# Shaping a minibinder against ornithine aminotransferase

The target is ornithine aminotransferase from Betaproteobacteria, possibly a single domain of it: MAGGRAAGLFGPGNHGSTFGGNPLACTAALTTLDCIEEEGLLANAERIGALIRQGFAEGLAGTSGVVDIRGHGLMIGVELDRPCGALVAQGLAAGLLINVTGDTVIRLLPPLNFSEADARELVARMLPLIKAFLAG

The starting design is an 88-residue minibinder: GYHHYSVEELLNNAIVLRQKAEVLSVEFNHYPIEDPEEFIREAERIRRELREIREELIRRGADARRAIRRILRTEALLEEMERKLRAQ

The site combines a target helix, including Ala43, Ala50, Arg53 and Ala57, with the following loop and strands bearing Asp68, Ile69, Arg70 and Glu79. Binder helix 1 lies along this surface, while helix 3 reaches the strands.

Nothing here is measured in the laboratory: both structures and binding outcomes are computed. Each variant is made from, and compared with, the best design so far, called the template.

## 1. Val23Ile/Arg70Leu

Problem: What follows when Val23Ile/Arg70Leu enlarges a side chain on helix 1 and removes a charge from helix 3?

Solution: Predicted affinity decreases sharply, and the binder has no reliable placement. In the template, Val23 rests on target Ala50 and binder Arg70 forms a salt bridge with target Asp68. Leucine cannot make that bridge, and isoleucine may crowd its site, so either could be responsible.

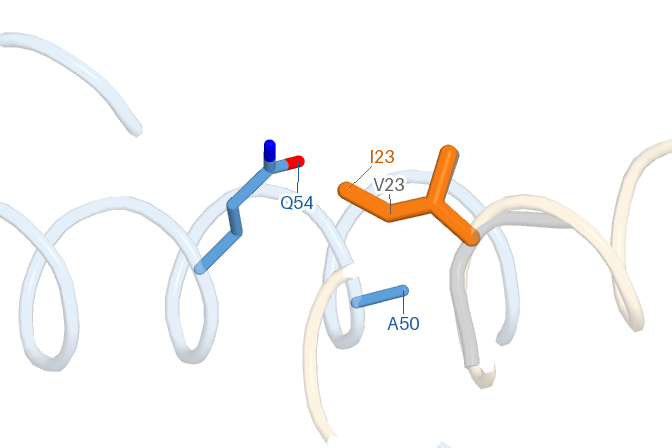
Val23Ile beside target Ala50 and Gln54, with the old side chain gray, the new one orange and target residues blue. The close-ups each come from a single predicted structure, whose polar contacts are dashed; only those that persist from model to model count as bonds in the text.

## 2. Ile15Val/Val26Asn

Problem: How does helix 1 respond to Ile15Val/Val26Asn, which shortens one side chain and makes another polar?

Solution: The pair is predicted to be very damaging, leaving the binding geometry uncertain. Binder Ile15 originally covers target Ala57, Asp68 and Ile69, while Val26 lies against target Glu46 and Arg47. Even charged residues offer hydrocarbon segments for packing, which both mutations may use less well.

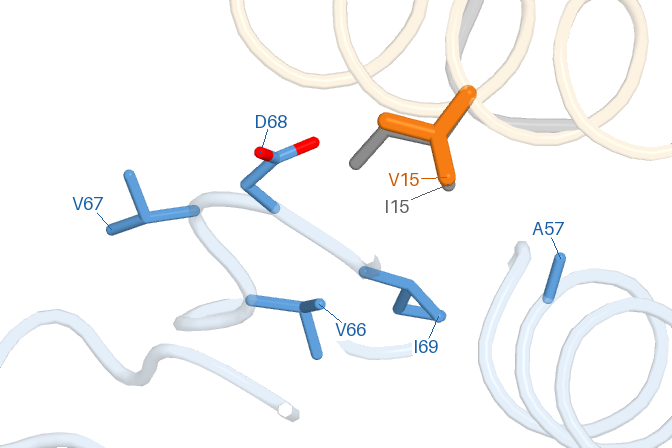
Ile15Val, overlaid on the template, near target Ala57, Asp68 and Ile69.

## 3. Val16Ile/Arg66Tyr

Problem: Val16Ile/Arg66Tyr adds a carbon on helix 1 and an aromatic ring on helix 3. What is the effect?

Solution: By the model, this variant is far less likely to bind, and no dependable complex emerges. Tyrosine lacks the charge that pairs binder Arg66 with target Glu79. Isoleucine may also fit poorly where Val16 meets target Ala57 and Glu58.

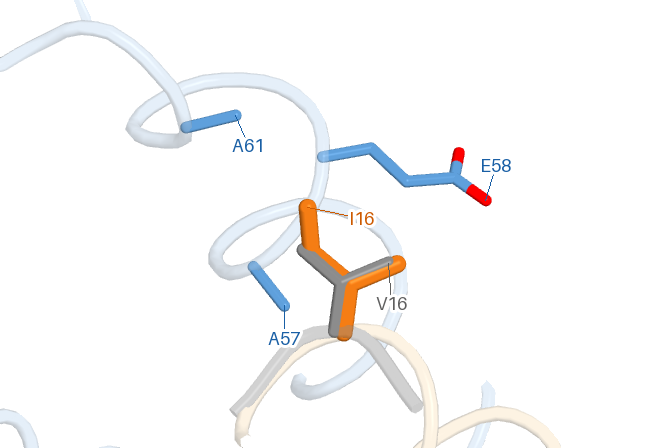
Val16Ile with target Ala57, Glu58 and Ala61.

## 4. Val16Ala/Glu22Asp

Problem: What happens when Val16Ala/Glu22Asp shortens two helix 1 side chains without changing charge?

Solution: The modelled interface deteriorates so much that the binder's position is unclear. Alanine offers less surface to target Ala57 and Glu58. Aspartate may fall short of target Arg53, the salt-bridge partner of binder Glu22, and it also favors helices less than glutamate does.

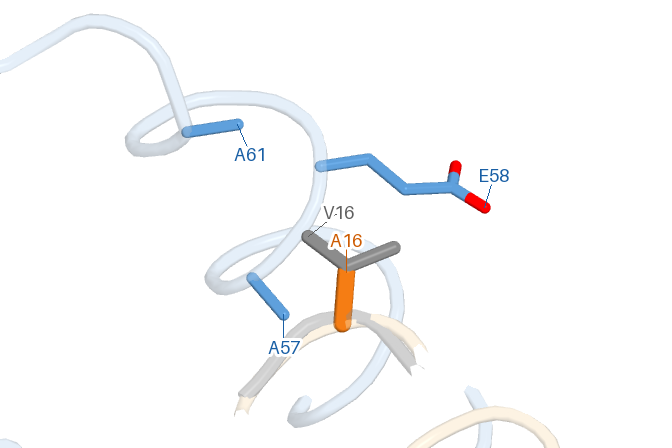
Val16Ala, overlaid on the template, near target Ala57, Glu58 and Ala61.

## 5. Arg18Glu/Glu22Thr

Problem: Arg18Glu/Glu22Thr reverses one charge on helix 1 and removes another. How does it fare?

Solution: There is a large decrease in predicted affinity, with no trustworthy docking. Binder Arg18 and Glu22 normally pair with target Asp68 and Arg53, respectively. Neither replacement can preserve its salt bridge, and the new glutamate probably repels the target aspartate.

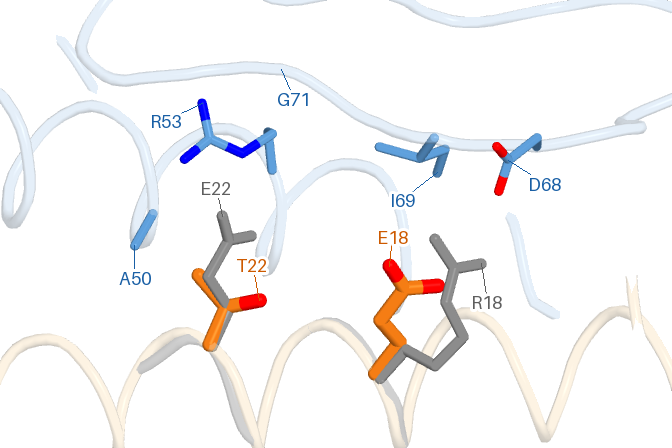
Arg18Glu/Glu22Thr, overlaid on the template, near target Arg53 and Asp68.

## 6. Glu8Asp/Glu9Gln

Problem: Near the start of helix 1, Glu8Asp/Glu9Gln shortens one acid and neutralizes its neighbor. What results?

Solution: Predicted affinity increases, and this variant becomes the template. Binder Asp8 keeps the hydrogen bond to target Ser64, but loses the packing there and the bond to the backbone of target Gly65. Position 9 has no lasting target contact before or after. These contacts do not explain the gain.

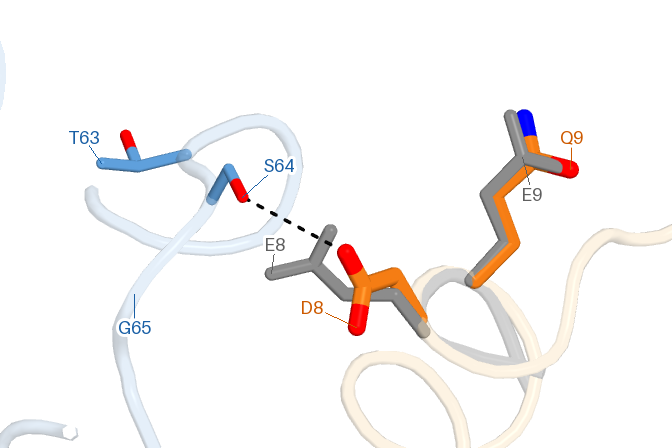
Glu8Asp/Glu9Gln with target Thr63, Ser64 and Gly65.

## 7. Ile15Leu/Lys20Arg

Problem: Ile15Leu/Lys20Arg keeps the chemical class of two helix 1 residues. Does the prediction change?

Solution: The variant is less likely to bind, by the model. Leucine sits against target Asp68 and Ile69 as isoleucine does, and either residue at binder position 20 only grazes target Gln54 and Glu58. Branching at position 15 may matter, but the unchanged partners reveal no clear cause.

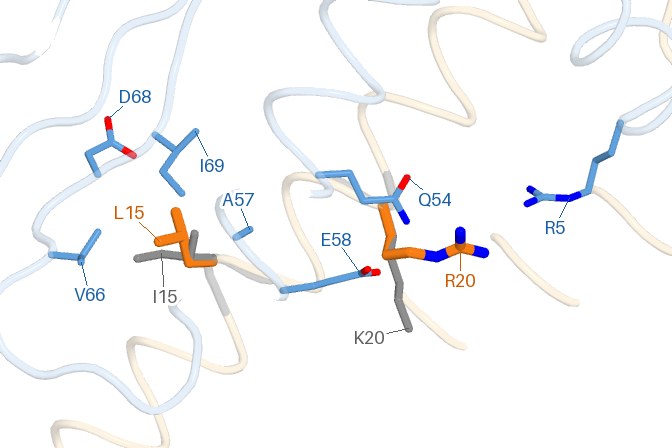
Ile15Leu/Lys20Arg, with the template overlaid, near target Gln54, Glu58, Asp68 and Ile69.

## 8. Leu11Lys/Leu77Ile

Problem: What comes of Leu11Lys/Leu77Ile, which adds a charge on helix 1 and moves a side-chain branch on helix 3?

Solution: The pair is predicted to be highly advantageous and is carried forward in the new template. Neither position touches the target consistently, before or after, so direct contacts offer no explanation. Lysine might suit an exposed position, or isoleucine might adjust the binder's internal packing.

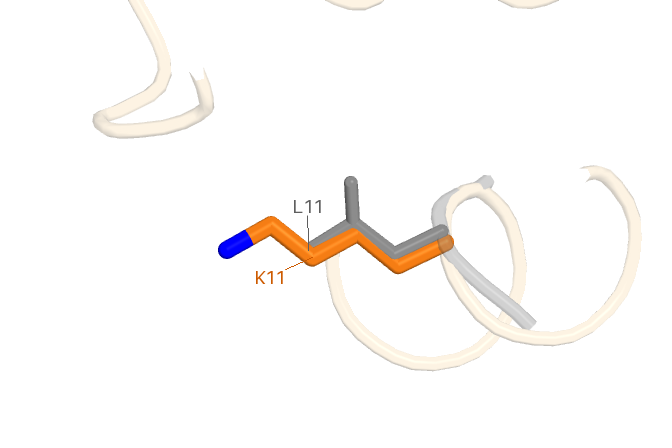
Leu11Lys, with no target residue near enough to draw.

## 9. Val16Asn/Arg70His

Problem: Val16Asn/Arg70His puts an amide on helix 1 and an imidazole ring on helix 3. Which way does the prediction move?

Solution: Predicted affinity decreases steeply, and the bound arrangement is unresolved. Polar asparagine may be a poor substitute for valine against target Ala57 and Glu58. Histidine, shorter and mostly neutral, is unlikely to reproduce the bridge from binder Arg70 to target Asp68.

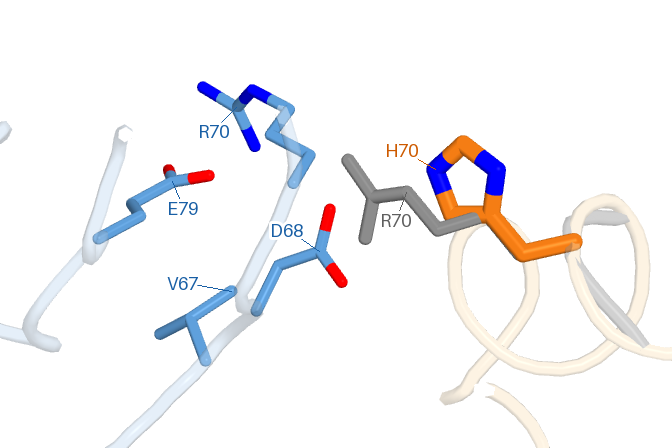
Binder Arg70His, overlaid on the template, near target Asp68, Arg70 and Glu79.

## 10. Asp8Arg/Arg70His

Problem: How does the same histidine fare alongside a charge reversal, in Asp8Arg/Arg70His?

Solution: The modelled interface deteriorates greatly. Binder Arg8 leans on target Ser64 instead of hydrogen bonding to it. His70 hardly reaches target Asp68, which gains a salt bridge with binder Arg66, apparently without making up the loss. Both histidine variants suggest that binder Arg70 matters, though neither isolates it.

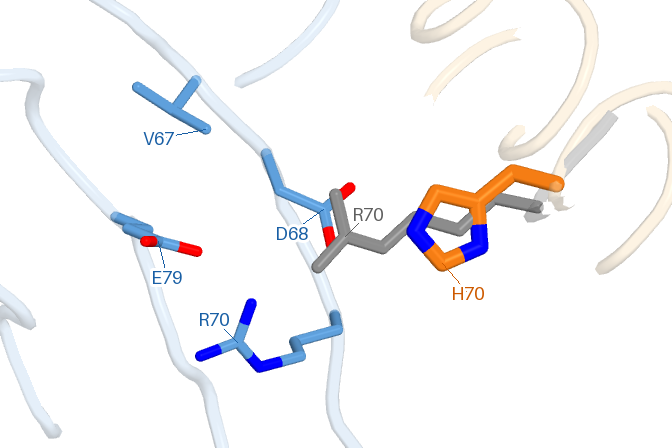
Binder Arg70His with target Val67, Asp68, Arg70 and Glu79.

## 11. Arg18His/Arg70Lys

Problem: What happens when Arg18His/Arg70Lys replaces an arginine on each of helices 1 and 3?

Solution: Predicted affinity decreases. Binder Lys70 retains the bridge to target Asp68 and adds a hydrogen bond to the backbone of target Ile69. However, His18 loses steady contact, and binder positions 15 and 70 stop packing against target Asp68. Lysine's charge seems insufficient to make up for these losses.

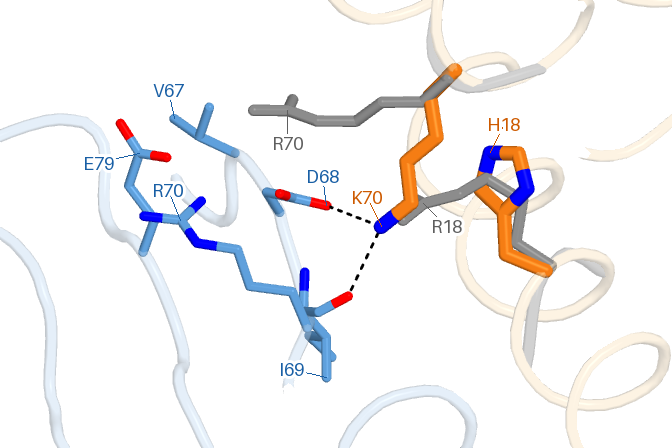
Arg18His/Arg70Lys with target Asp68, Ile69 and Glu79.

## 12. Val23Ser/His30Phe

Problem: Val23Ser/His30Phe makes one helix 1 position more polar and another more hydrophobic. What is the net effect?

Solution: The combination is predicted to be severely damaging, with no convincing binding mode. Serine probably covers target Ala50 less well than valine does. Phenylalanine may be too bulky or nonpolar where binder His30 meets target Ala43 and Glu46.

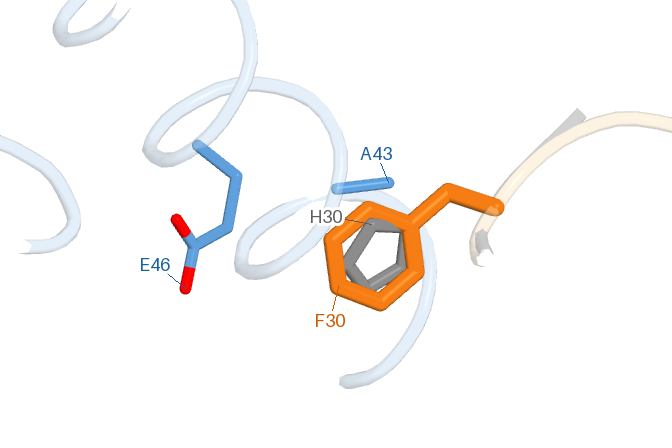
His30Phe, overlaid on the template, near target Ala43 and Glu46.

## 13. Ile15Val/Gln19Leu

Problem: In the middle of helix 1, Ile15Val/Gln19Leu trims one side chain and makes another nonpolar. What follows?

Solution: By the model, binding is much less likely, and the binder cannot be placed with confidence. Its Gln19 normally lies across target Arg53, Gln54 and Ala57 and hydrogen bonds to the backbone of target Ile69. Leucine's side chain cannot supply that bond, while valine may loosen the packing nearby.

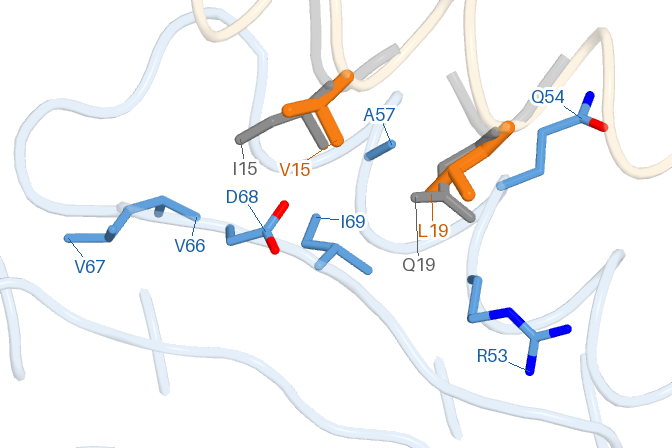
Ile15Val/Gln19Leu with target Arg53, Ala57, Asp68 and Ile69.

## 14. Arg18Glu/Arg66Trp

Problem: How does trading two arginines for an acid and a large ring, in Arg18Glu/Arg66Trp, affect the design?

Solution: The modelled interface deteriorates drastically and has no well-defined geometry. The template's bridges from binder Arg18 to target Asp68 and from binder Arg66 to target Glu79 become impossible. These target acids appear to favor positive partners.

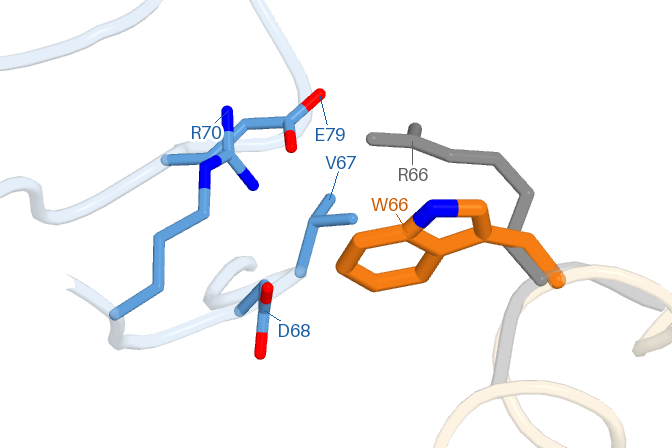
Arg66Trp, overlaid on the template, near target Asp68, Arg70 and Glu79.

## 15. Glu22Arg/Val23Glu

Problem: Glu22Arg/Val23Glu sets opposite charges side by side on helix 1. What does the model make of it?

Solution: Predicted affinity decreases markedly, and no credible complex is found. Binder Glu22 ordinarily touches target Ala50 and pairs with target Arg53, which arginine would probably repel. Replacing binder Val23 with glutamate could also bury a charge against that alanine.

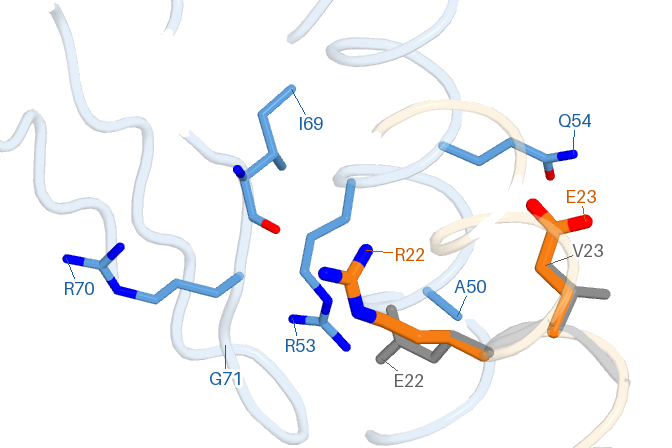
Glu22Arg/Val23Glu, overlaid on the template, near target Ala50, Arg53 and Gln54.

## 16. Gln19Tyr/Arg66Gln

Problem: What is the effect of Gln19Tyr/Arg66Gln, with a phenol ring on helix 1 and a neutral amide on helix 3?

Solution: These mutations are predicted to be strongly damaging, leaving the binder's orientation in doubt. Tyrosine may be too long to fit beside target Arg53 and Ala57 while bonding to the backbone of target Ile69. Binder Gln66 also gives up the charge pairing with target Glu79.

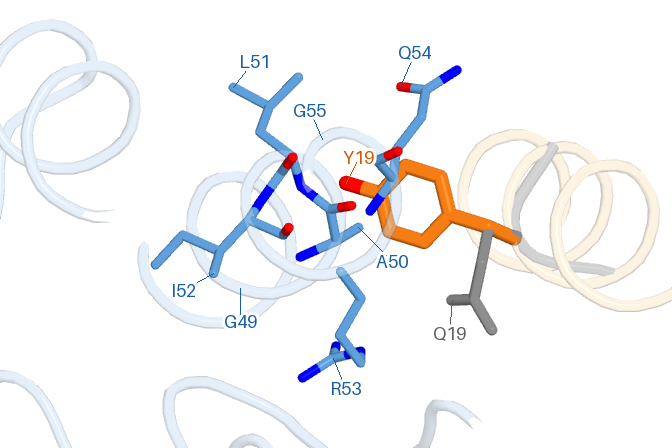
Gln19Tyr, overlaid on the template, near target Ala50, Arg53 and Gln54.

## 17. Asn12Ser/Gln19His

Problem: Asn12Ser/Gln19His brings a small hydroxyl side chain and an imidazole ring to helix 1. How does it fare?

Solution: The modelled interface improves, making this the template. Binder His19 preserves glutamine's contacts, including the backbone bond to target Ile69, and adds packing on that residue. Binder Ser12 bonds to the target backbone at Gly62 rather than Ala61 and Thr63. Elsewhere, binder Val23 gains contact with target Gln54, and Asp8 loses its bond to target Ser64. A compact polar ring plausibly helps, but neither mutation is tested alone.

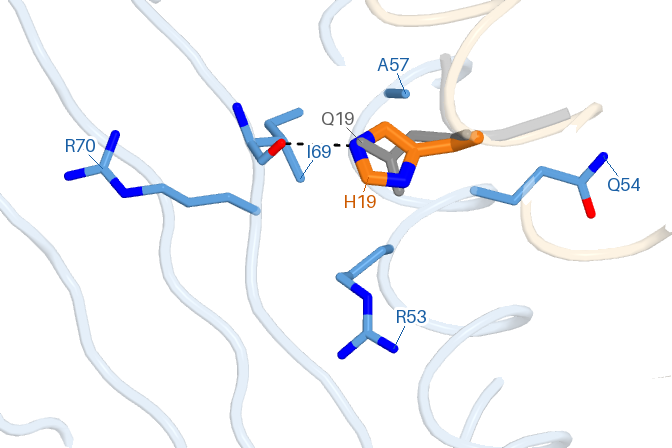
Gln19His with target Arg53, Gln54, Ala57 and Ile69.

## What this target wants from a binder

The best design is variant 17, which carries Glu8Asp/Glu9Gln/Leu11Lys/Asn12Ser/Gln19His/Leu77Ile and is, by the model, far more likely to bind than the start: GYHHYSVDQLKSNAIVLRHKAEVLSVEFNHYPIEDPEEFIREAERIRRELREIREELIRRGADARRAIRRILRTEAILEEMERKLRAQ

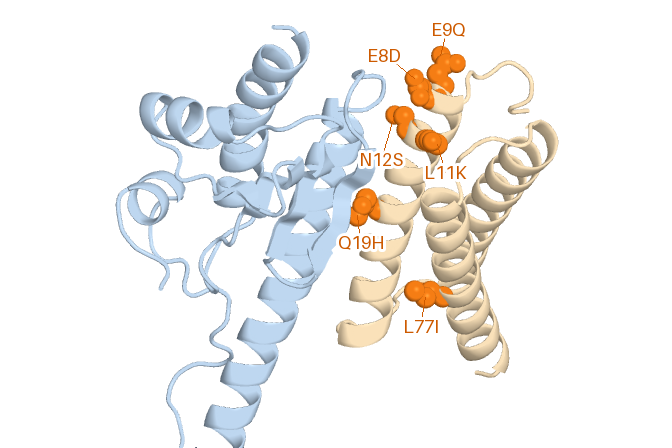
The final complex, with the target pale blue, the binder pale orange and side chains that differ from the start as orange spheres.

The predictions favor a hydrophobic stripe on binder helix 1: Ile15 against target Asp68 and Ile69, and Val16, Val23 and Val26 along the target helix. Within that stripe, position 19 suits a moderately sized hydrogen bonder, histidine or glutamine, that reaches the backbone of target Ile69. A small polar residue at position 12 meets the target loop.

They also favor long, complementary charged side chains: binder Arg18 and Arg70 for target Asp68, binder Arg66 for target Glu79, and binder Glu22 for target Arg53. Positions without steady contacts deserve attention too, given the large predicted gain from Leu11Lys/Leu77Ile.

The predictions discourage shortening, neutralizing or reversing the salt-bridge residues, reshaping the hydrophobic stripe or making it polar, and placing leucine or tyrosine at position 19. Because the mutations come in pairs, each single-position preference remains an inference.